A nanobody against a DUF4087 domain-containing protein

The nanobody covered a surface of short strands and loops on a DUF4087 domain-containing protein from Alphaproteobacteria, where tryptophans and aliphatic side chains lay among polar groups. All structures and binding effects described here came from computation, not experiment. Residues are numbered sequentially along each chain, without an antibody numbering scheme.

Target sequence: MPGLSILFFLLASPLETRCGWLDNPSPANWWLTDRDGEWVLMLQGAHDRNGFIDAPWDTGAGDWVETNGSYGYGCGCFIGSVDPATGWATSVIRVQPLPLAQCRQDPALPPR

Starting nanobody: EVQLVESGGGLVQAGGSLRLSCVASGIILGRNIIAWYRQPPGNERDWVATIFRTTLLYADSVKGRFTVSRDNAKNTLYLQMNSLEPEDTATYYCWDENNYIWGQGTLVTVSS

Folding the sequences together gives this model.
Amino acid sequence: MPGLSILFFLLASPLETRCGWLDNPSPANWWLTDRDGEWVLMLQGAHDRNGFIDAPWDTGAGDWVETNGSYGYGCGCFIGSVDPATGWATSVIRVQPLPLAQCRQDPALPPR
Amino acid sequence: EVQLVESGGGLVQAGGSLRLSCVASGIILGRNIIAWYRQPPGNERDWVATIFRTTLLYADSVKGRFTVSRDNAKNTLYLQMNSLEPEDTATYYCWDENNYIWGQGTLVTVSS
Repeated sequence: MPGLSILFFLLASPLETRCGWLDNPSPANWWLTDRDGEWVLMLQGAHDRNGFIDAPWDTGAGDWVETNGSYGYGCGCFIGSVDPATGWATSVIRVQPLPLAQCRQDPALPPR
Repeated sequence: EVQLVESGGGLVQAGGSLRLSCVASGIILGRNIIAWYRQPPGNERDWVATIFRTTLLYADSVKGRFTVSRDNAKNTLYLQMNSLEPEDTATYYCWDENNYIWGQGTLVTVSS
């Protein structure tokens, strides 16, 4: 019974779509805020790889609000998985930008 | 109203130590992604360190010398700075990544 088989089962978290505020307020810092909280996609200085850097973004880039030079926030989804204990996304397969209205109209999200 | 107030800056000799504080009101620091930045005279703001839940991240220039900690009961973030060098001279800012709020800053001057 090889231990490698156990590792594959531990990594088989279901893929899900999480939608909300897509934040990039400063260089190399990205996360998504949905109804369940903040899910970190990238933090400056972190060595973890979840696929976010190379993940494709769907067409129709979505609206962007600049809060710090070109950095700021938009609305979007990511497809992947998360670890609720750490607040990190553990896989990021794709990013889907959305119009700001979708997040602004969602009562489960903090207002912006 | 969300506020971040830094304190603890001052004049210190090279090789010395200093501890900065960032007291928050209107937010719970323990949930947010909070960072220290610094702005040397005549230069742009540089990232120093970030705390998010149990994740602690440091810029290469300060690793081993600076330590971030949080006292959740006092809603206060600390930056312990050891082995200070003249190049550490800057105004130090506390930054709430989630709310896009800067503190007013506290000046640190390291004399040779």

Initially, the binder's CDR2 lay along target V40, L43, A46 and the stretch from P84 to W88, while CDR3 met target D23, P25, S26, W31 and T67. Each round was compared with the working design, the best so far, which changed only where stated.

Round 1 changed I to L at position 33 in CDR1 and T to S at position 55 in CDR2. The modelled interaction got much weaker. I33 had rested against target W31 and L43, and T55 had touched and hydrogen-bonded to target W88. Both substitutions removed branching next to the backbone, which may have loosened the fit, but the variant could not be placed reliably.

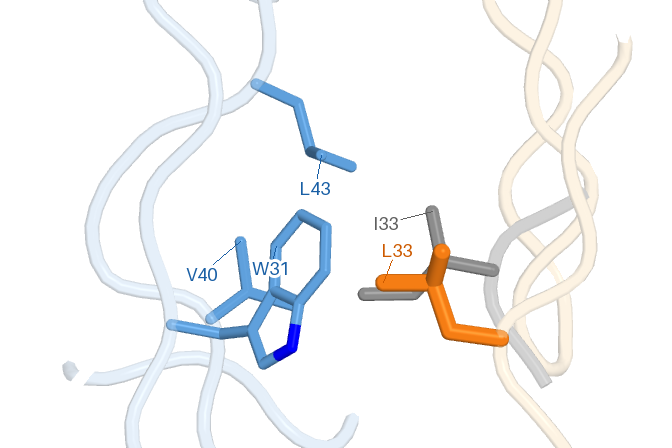
I to L at position 33 near target W31, V40 and L43, with the old side chain gray, the new one orange and target residues blue. Here and below, any dashes link polar atoms that lie close in one sampled model; a bond that most other predictions lack is treated as absent in the text.

Round 2 changed F to W at position 52 in CDR2 and E to M at position 97 in CDR3, and came out far ahead in the prediction. W52 kept phenylalanine's contacts with target V40 and G87, reached E38, and hydrogen-bonded to the backbone of T86 and G87. M97 lay against target N29 and W31, leaving target P25 and S26, which the binder's W95 now met. A ring able to donate a hydrogen bond and an uncharged chain beside tryptophan could both have helped. The pair entered the working design.

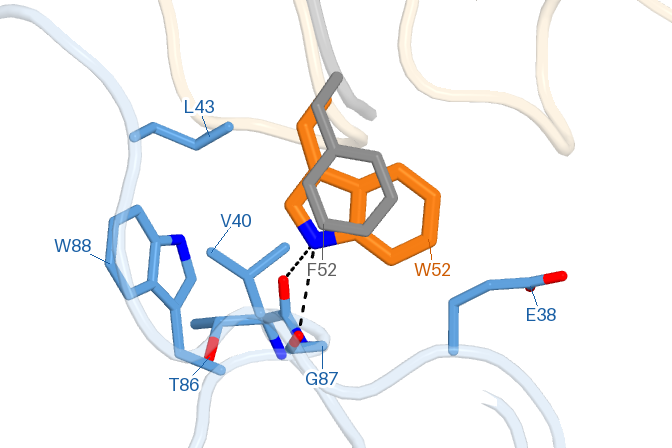
F to W at position 52, with target E38, V40, T86 and G87.

In round 3, R to I at position 31 in CDR1 and Y to I at position 100 in CDR3 were predicted to impair binding. The binder's R31 had only grazed target E38, but Y100 had hydrogen-bonded to target D23 and leaned on P25, T67 and Y73. I100, shorter and nonpolar, merely brushed target P25 and T67. The binder's W52 also lost its backbone bonds, so the damage may have extended beyond CDR3.

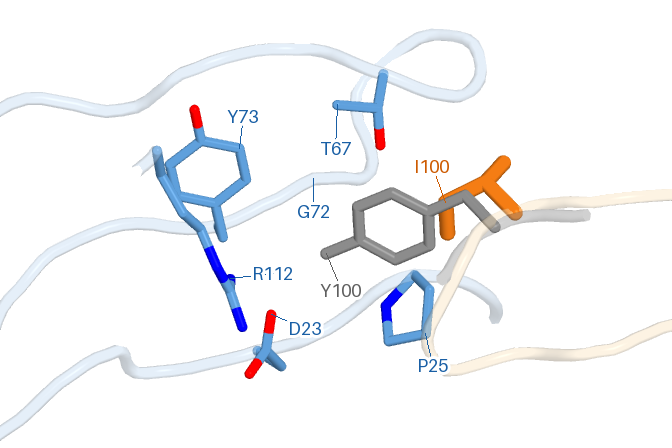
Y to I at position 100, with target D23, P25, T67 and Y73.

Round 4 tried Y to R at position 100 alone, and predicted binding stayed about the same. Arginine kept contact with target P25 and T67, formed a salt bridge with D23, and hydrogen-bonded to T67 and the G72 backbone. Losing target Y73 and bringing positive charge near target R112 plausibly offset those gains. Tyrosine stayed.

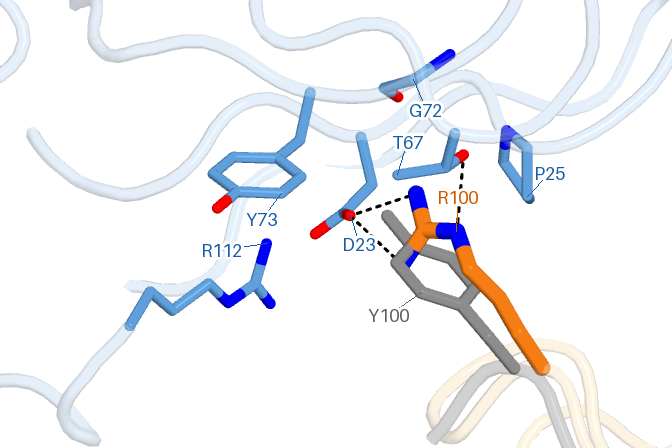
Y to R at position 100, with target D23, T67, G72 and R112.

Round 5 combined R to L at position 53 with T to D at position 54, both in CDR2, and fell far behind in the prediction. R53 had hydrogen-bonded to the backbone of target P84 and touched G87, whereas leucine, with no side-chain donor, only skimmed T86. Neither residue at position 54 engaged the target consistently. The binder's W52 lost its backbone bonds too, suggesting that the loop's grip depended on neighbors acting together.

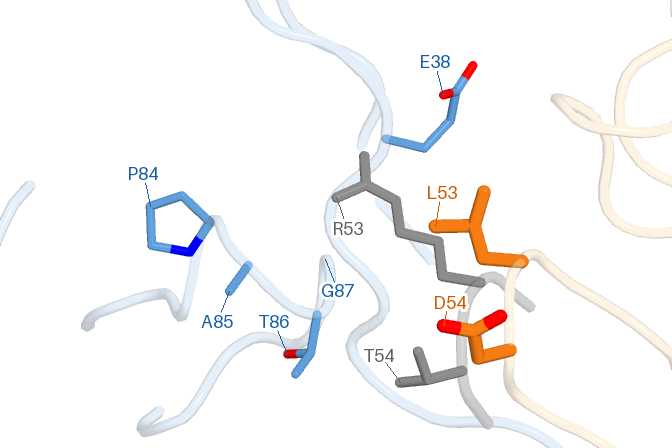
R to L at position 53 and T to D at position 54, near target P84, T86 and G87.

Round 6 paired R to L at position 53 with T to P at position 55. The modelled interaction weakened sharply. The substitutions removed the side chains that had hydrogen-bonded to target P84 and W88, and proline may also have strained CDR2. No dependable binding arrangement emerged to check this against.

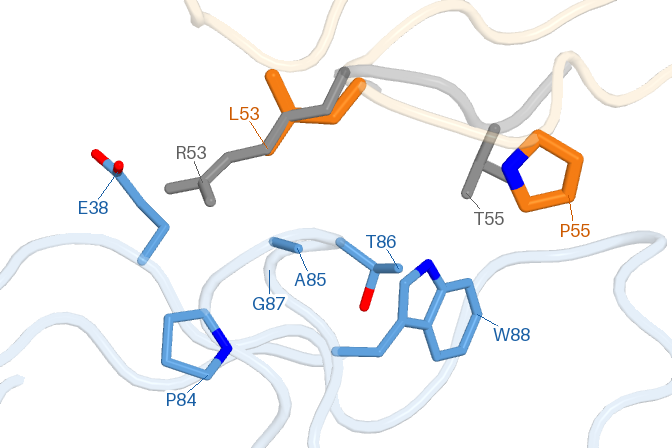
R to L at position 53 and T to P at position 55, near target P84 and W88.

For round 7, the substitutions were T to R at position 54 and L to E at position 57, also in CDR2. They were predicted to impair binding severely. R54 gained only a glancing contact with target A85. L57 had nestled against target L43 and A46, while glutamate lay by G45 and A46, probably a poor home for a charge.

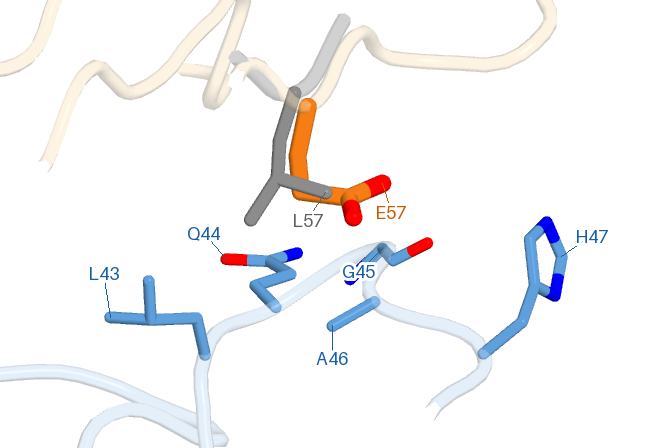
L to E at position 57, with target L43, G45 and A46.

Round 8 changed W to H at position 52 and R to H at position 53, finishing well behind in the prediction. H52 still touched target V40 and G87 but made no backbone bonds, and H53 met target T86 without bonding to P84. The binder's T55 also lost its bond to target W88. Histidine may have been too short at either position.

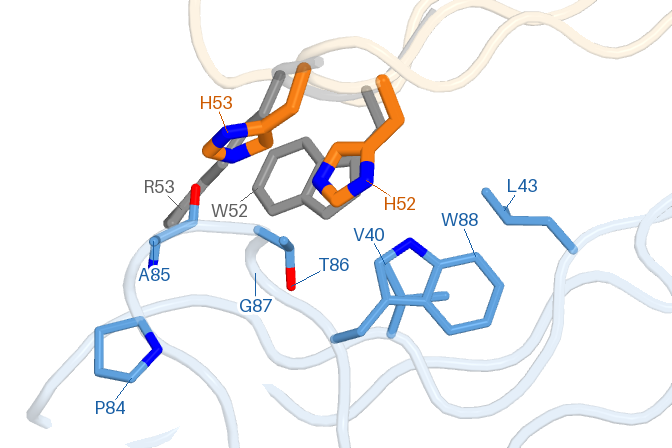
W to H at position 52 and R to H at position 53, with target V40, P84, T86 and G87.

Round 9 altered CDR3 with N to Y at position 98 and Y to E at position 100. The modelled interaction became far weaker. N98 had hydrogen-bonded to target E38, but the bulkier tyrosine made only faint contact with target W31, E38 and P110. E100 bonded to target T67 yet placed negative charge near target D23, a likely repulsion where tyrosine and arginine had both found a partner.

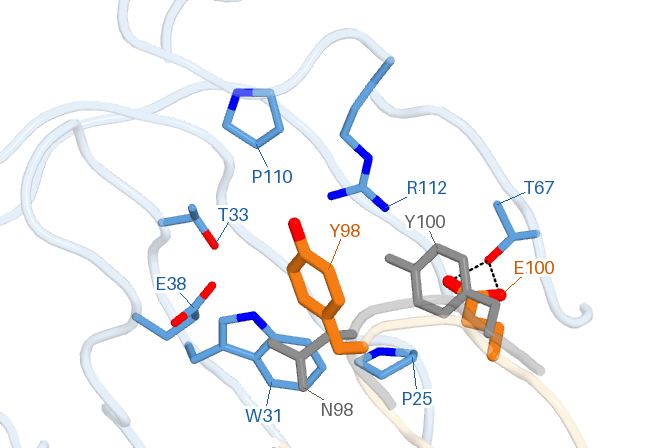
Y to E at position 100 and N to Y at position 98, with target P25, W31, E38 and T67.

In round 10, W to F at position 52 and L to F at position 57 came out far behind in the prediction. F57 spread over target L43, G45, A46 and W88, but F52 could not make tryptophan's backbone bonds, and the binder's T55 lost its bond to target W88. The broader nonpolar contact apparently did not compensate.

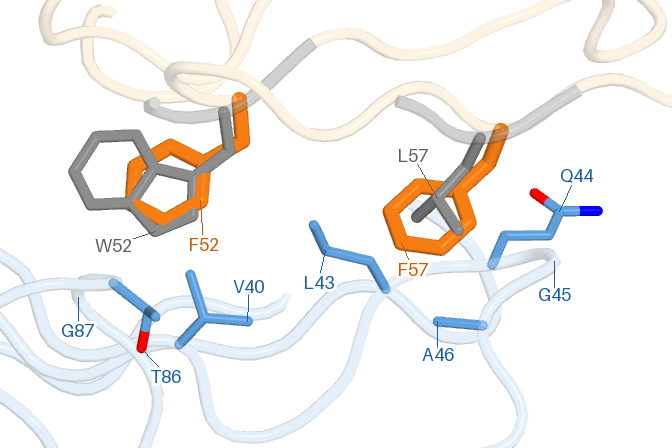
W to F at position 52 and L to F at position 57, with target V40, L43, A46 and G87.

Round 11 made a single substitution, L to M at position 57, and the modelled interaction got weaker. Like glutamate earlier, methionine touched target G45 and A46 and let go of L43. Since it was also hydrophobic, leucine's branched shape seemed to matter beyond its lack of charge.

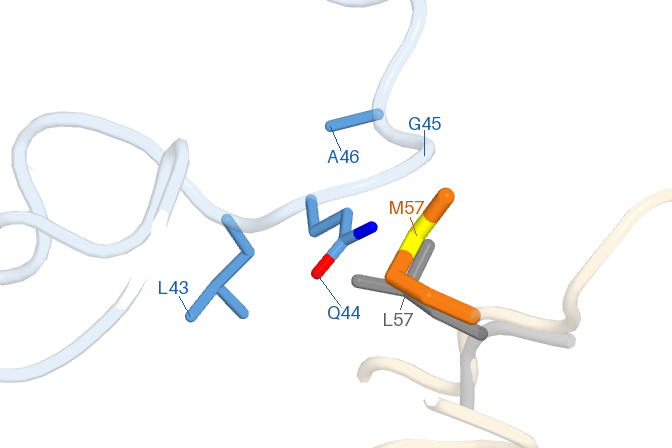
L to M at position 57, with target L43, G45 and A46.

Round 12 brought G to T at position 30 in CDR1 and M to Y at position 97, which were predicted to impair binding greatly. Position 30 had no lasting hold on the target either way. Y97 kept target W31 but traded N29 for P25, and the binder's W95 lost target P25 and S26. The ring may have crowded W95, although replacing glycine could also have restricted CDR1.

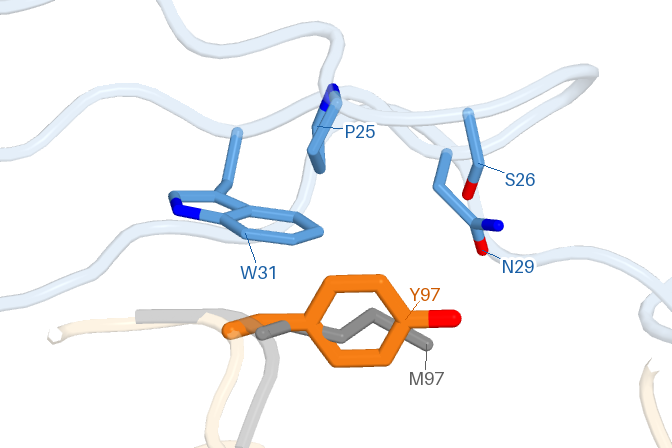
M to Y at position 97, with target P25, S26, N29 and W31.

Round 13 joined W to F at position 52 with M to Y at position 97. Here too the modelled interaction was much weaker. F52 touched target E38, V40, L43 and G87 but lacked the backbone bonds. The binder's W95 again lost target P25 and S26, supporting the inference that Y97 interfered with it.

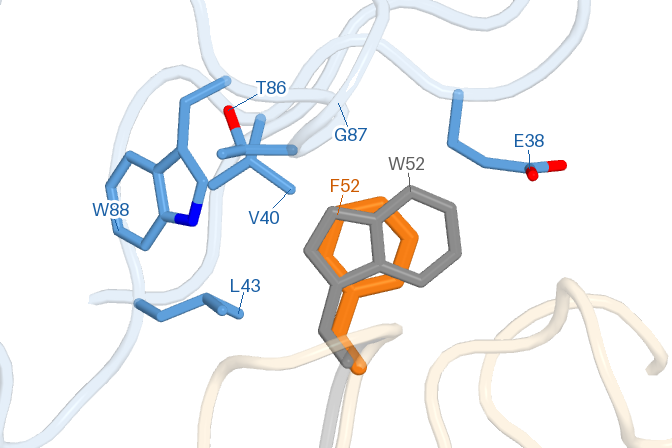
W to F at position 52, with target E38, V40, L43 and G87.

With W to L at position 52 and R to V at position 53, round 14 ended far behind in the prediction. The binder shifted on the target. L52 moved toward target W31 and E38, while the backbone at binder positions 53 and 54 bonded to target E38. The hydrogen bonds to target P84, T86, G87 and W88 disappeared, suggesting that these smaller nonpolar residues could not anchor CDR2 there.

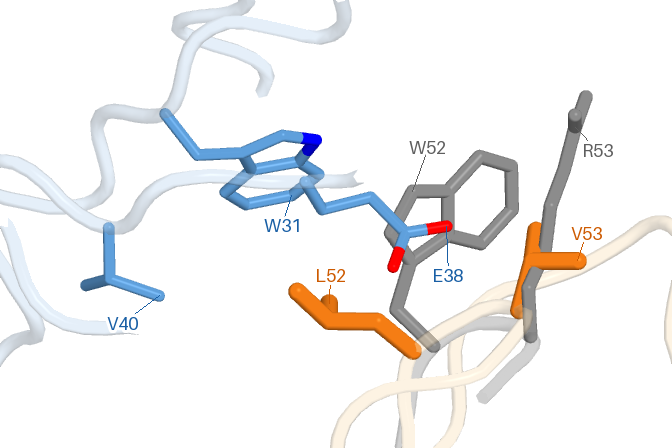
W to L at position 52 and R to V at position 53 near target W31, E38 and V40, with the old binder overlaid on the new pose.

Round 15 tested T to R at position 50 in CDR2, and predicted binding deteriorated badly. Threonine had only lightly touched target L43. A long, charged side chain may not have fitted there, though the variant's position on the target was too uncertain to show a clash.

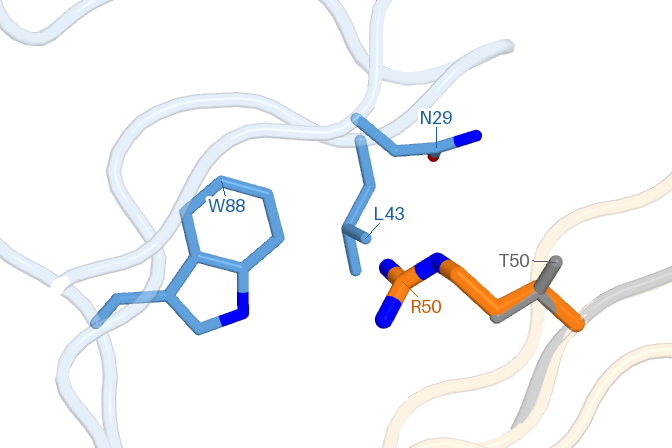
T to R at position 50 near target N29, L43 and W88, with the variant overlaid on the earlier design's pose.

Round 16 changed N to T at position 98, and the modelled interaction got stronger. Threonine rested against target E38 instead of hydrogen-bonding to it. The binder's I33 also gained contact with target E38, R53 with target T86, and Y100 with target D23. The compact side chain perhaps let the interface settle closer, at the price of a dispensable bond. T98 joined the working design.

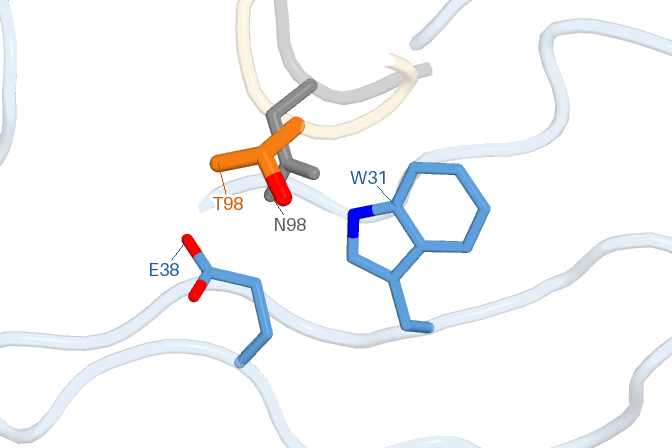
N to T at position 98, with target W31 and E38.

In round 17, W to Y at position 52 and T to E at position 54 were predicted to improve binding. Y52 retained the contacts with target V40 and G87, and its hydroxyl bonded to the backbone of E38 and G87, where tryptophan had used T86 and G87. That bridge may have suited the site better. E54 stayed clear of the target, so the contacts left its contribution unexplained. Both were carried forward.

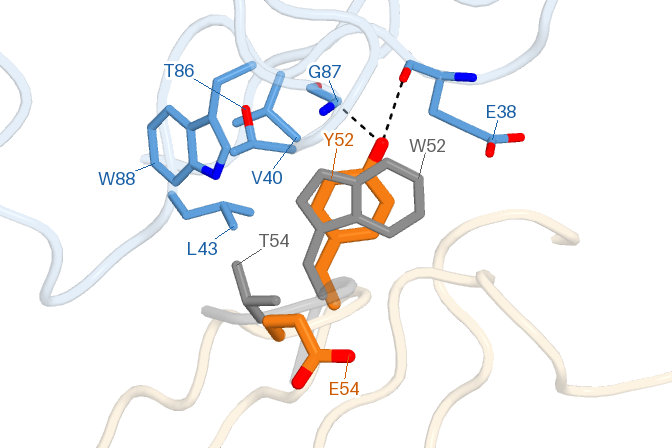
W to Y at position 52 and T to E at position 54, with target E38, V40, T86 and G87.

Round 18 changed Y to Q at position 52 and R to N at position 53, and the modelled interaction weakened greatly. The variant found no reliable placement. Both amides could form hydrogen bonds, but probably lacked the ring surface and reach that had engaged target V40, P84 and G87.

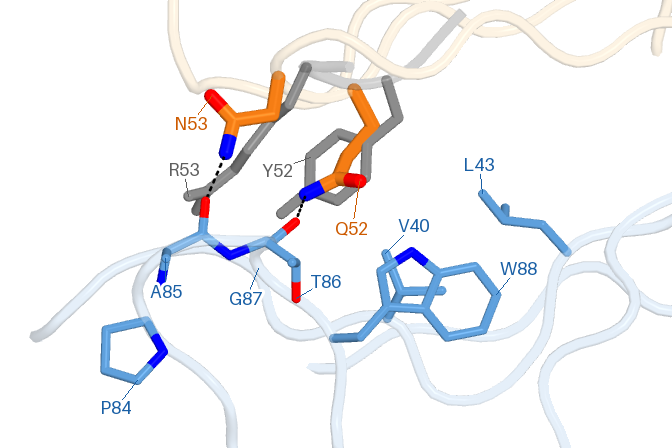
Y to Q at position 52 and R to N at position 53, near target V40, P84 and G87.

Round 19 made Y to R at position 52 and R to I at position 53, coming out far behind in the prediction. R52 reproduced tyrosine's contacts, including the bonds to the target E38 and G87 backbone. I53 kept only target T86, although the binder's R31 took over bonding to target P84. The binder's I33 lost target E38, and Y100 lost target G72 and Y73. Matching the contacts at position 52 was evidently insufficient, though either substitution could have been responsible.

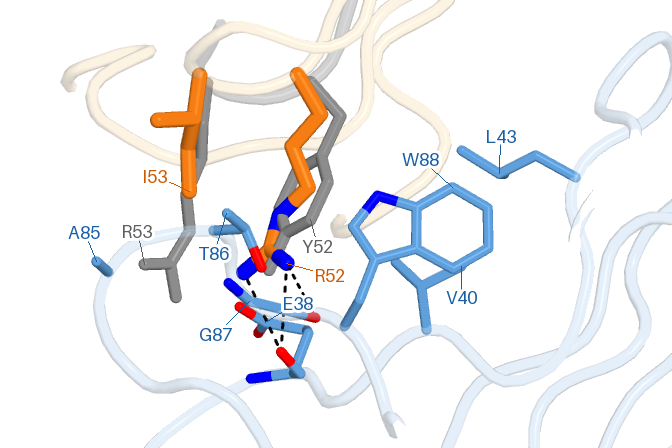
Y to R at position 52 and R to I at position 53, with target E38, V40, T86 and G87.

The best design overall was that of round 17, carrying Y52, E54, M97 and T98. It came out far ahead of the starting nanobody in the prediction, with a confidently modelled interface.

Final nanobody: EVQLVESGGGLVQAGGSLRLSCVASGIILGRNIIAWYRQPPGNERDWVATIYRETLLYADSVKGRFTVSRDNAKNTLYLQMNSLEPEDTATYYCWDMTNYIWGQGTLVTVSS

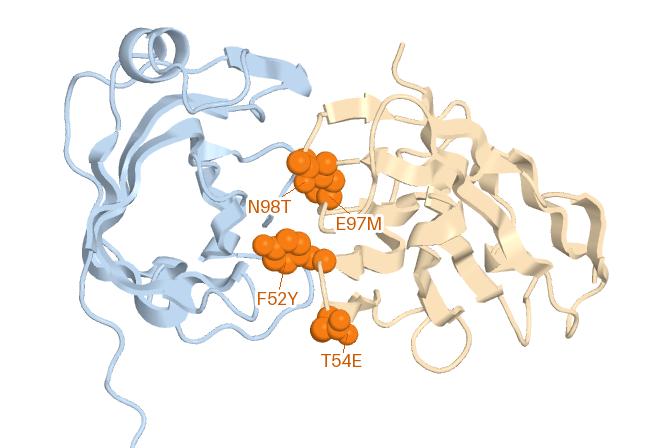
The final complex, with the target pale blue, the binder pale orange and side chains differing from the start as orange spheres.

On this target, the predictions favored an aromatic hydrogen-bond donor at binder position 52, tyrosine or tryptophan, covering target V40 and G87 and bonding to nearby backbone. They favored keeping R53 for the target P84 backbone, T55 for target W88, and leucine at position 57 for target L43 and A46. Every variant without R53 fell far behind in the prediction, though each also carried another substitution.

In CDR3, they favored flexible, uncharged M97 against target W31, room for W95 beside target P25 and S26, compact T98 against target E38, and a long donor, tyrosine or arginine, at position 100 facing target D23. The binder's I33 against target W31, Y37 bonding to target S26, and W47 against target Q44 and G45 completed the interface. The predictions argued against arginine at position 50 and methionine at 57 and, less directly because these came in pairs, against acids at 57 or 100, tyrosine at 97, and side chains at 52 or 53 that gave up the hydrogen bonds to the target's backbone.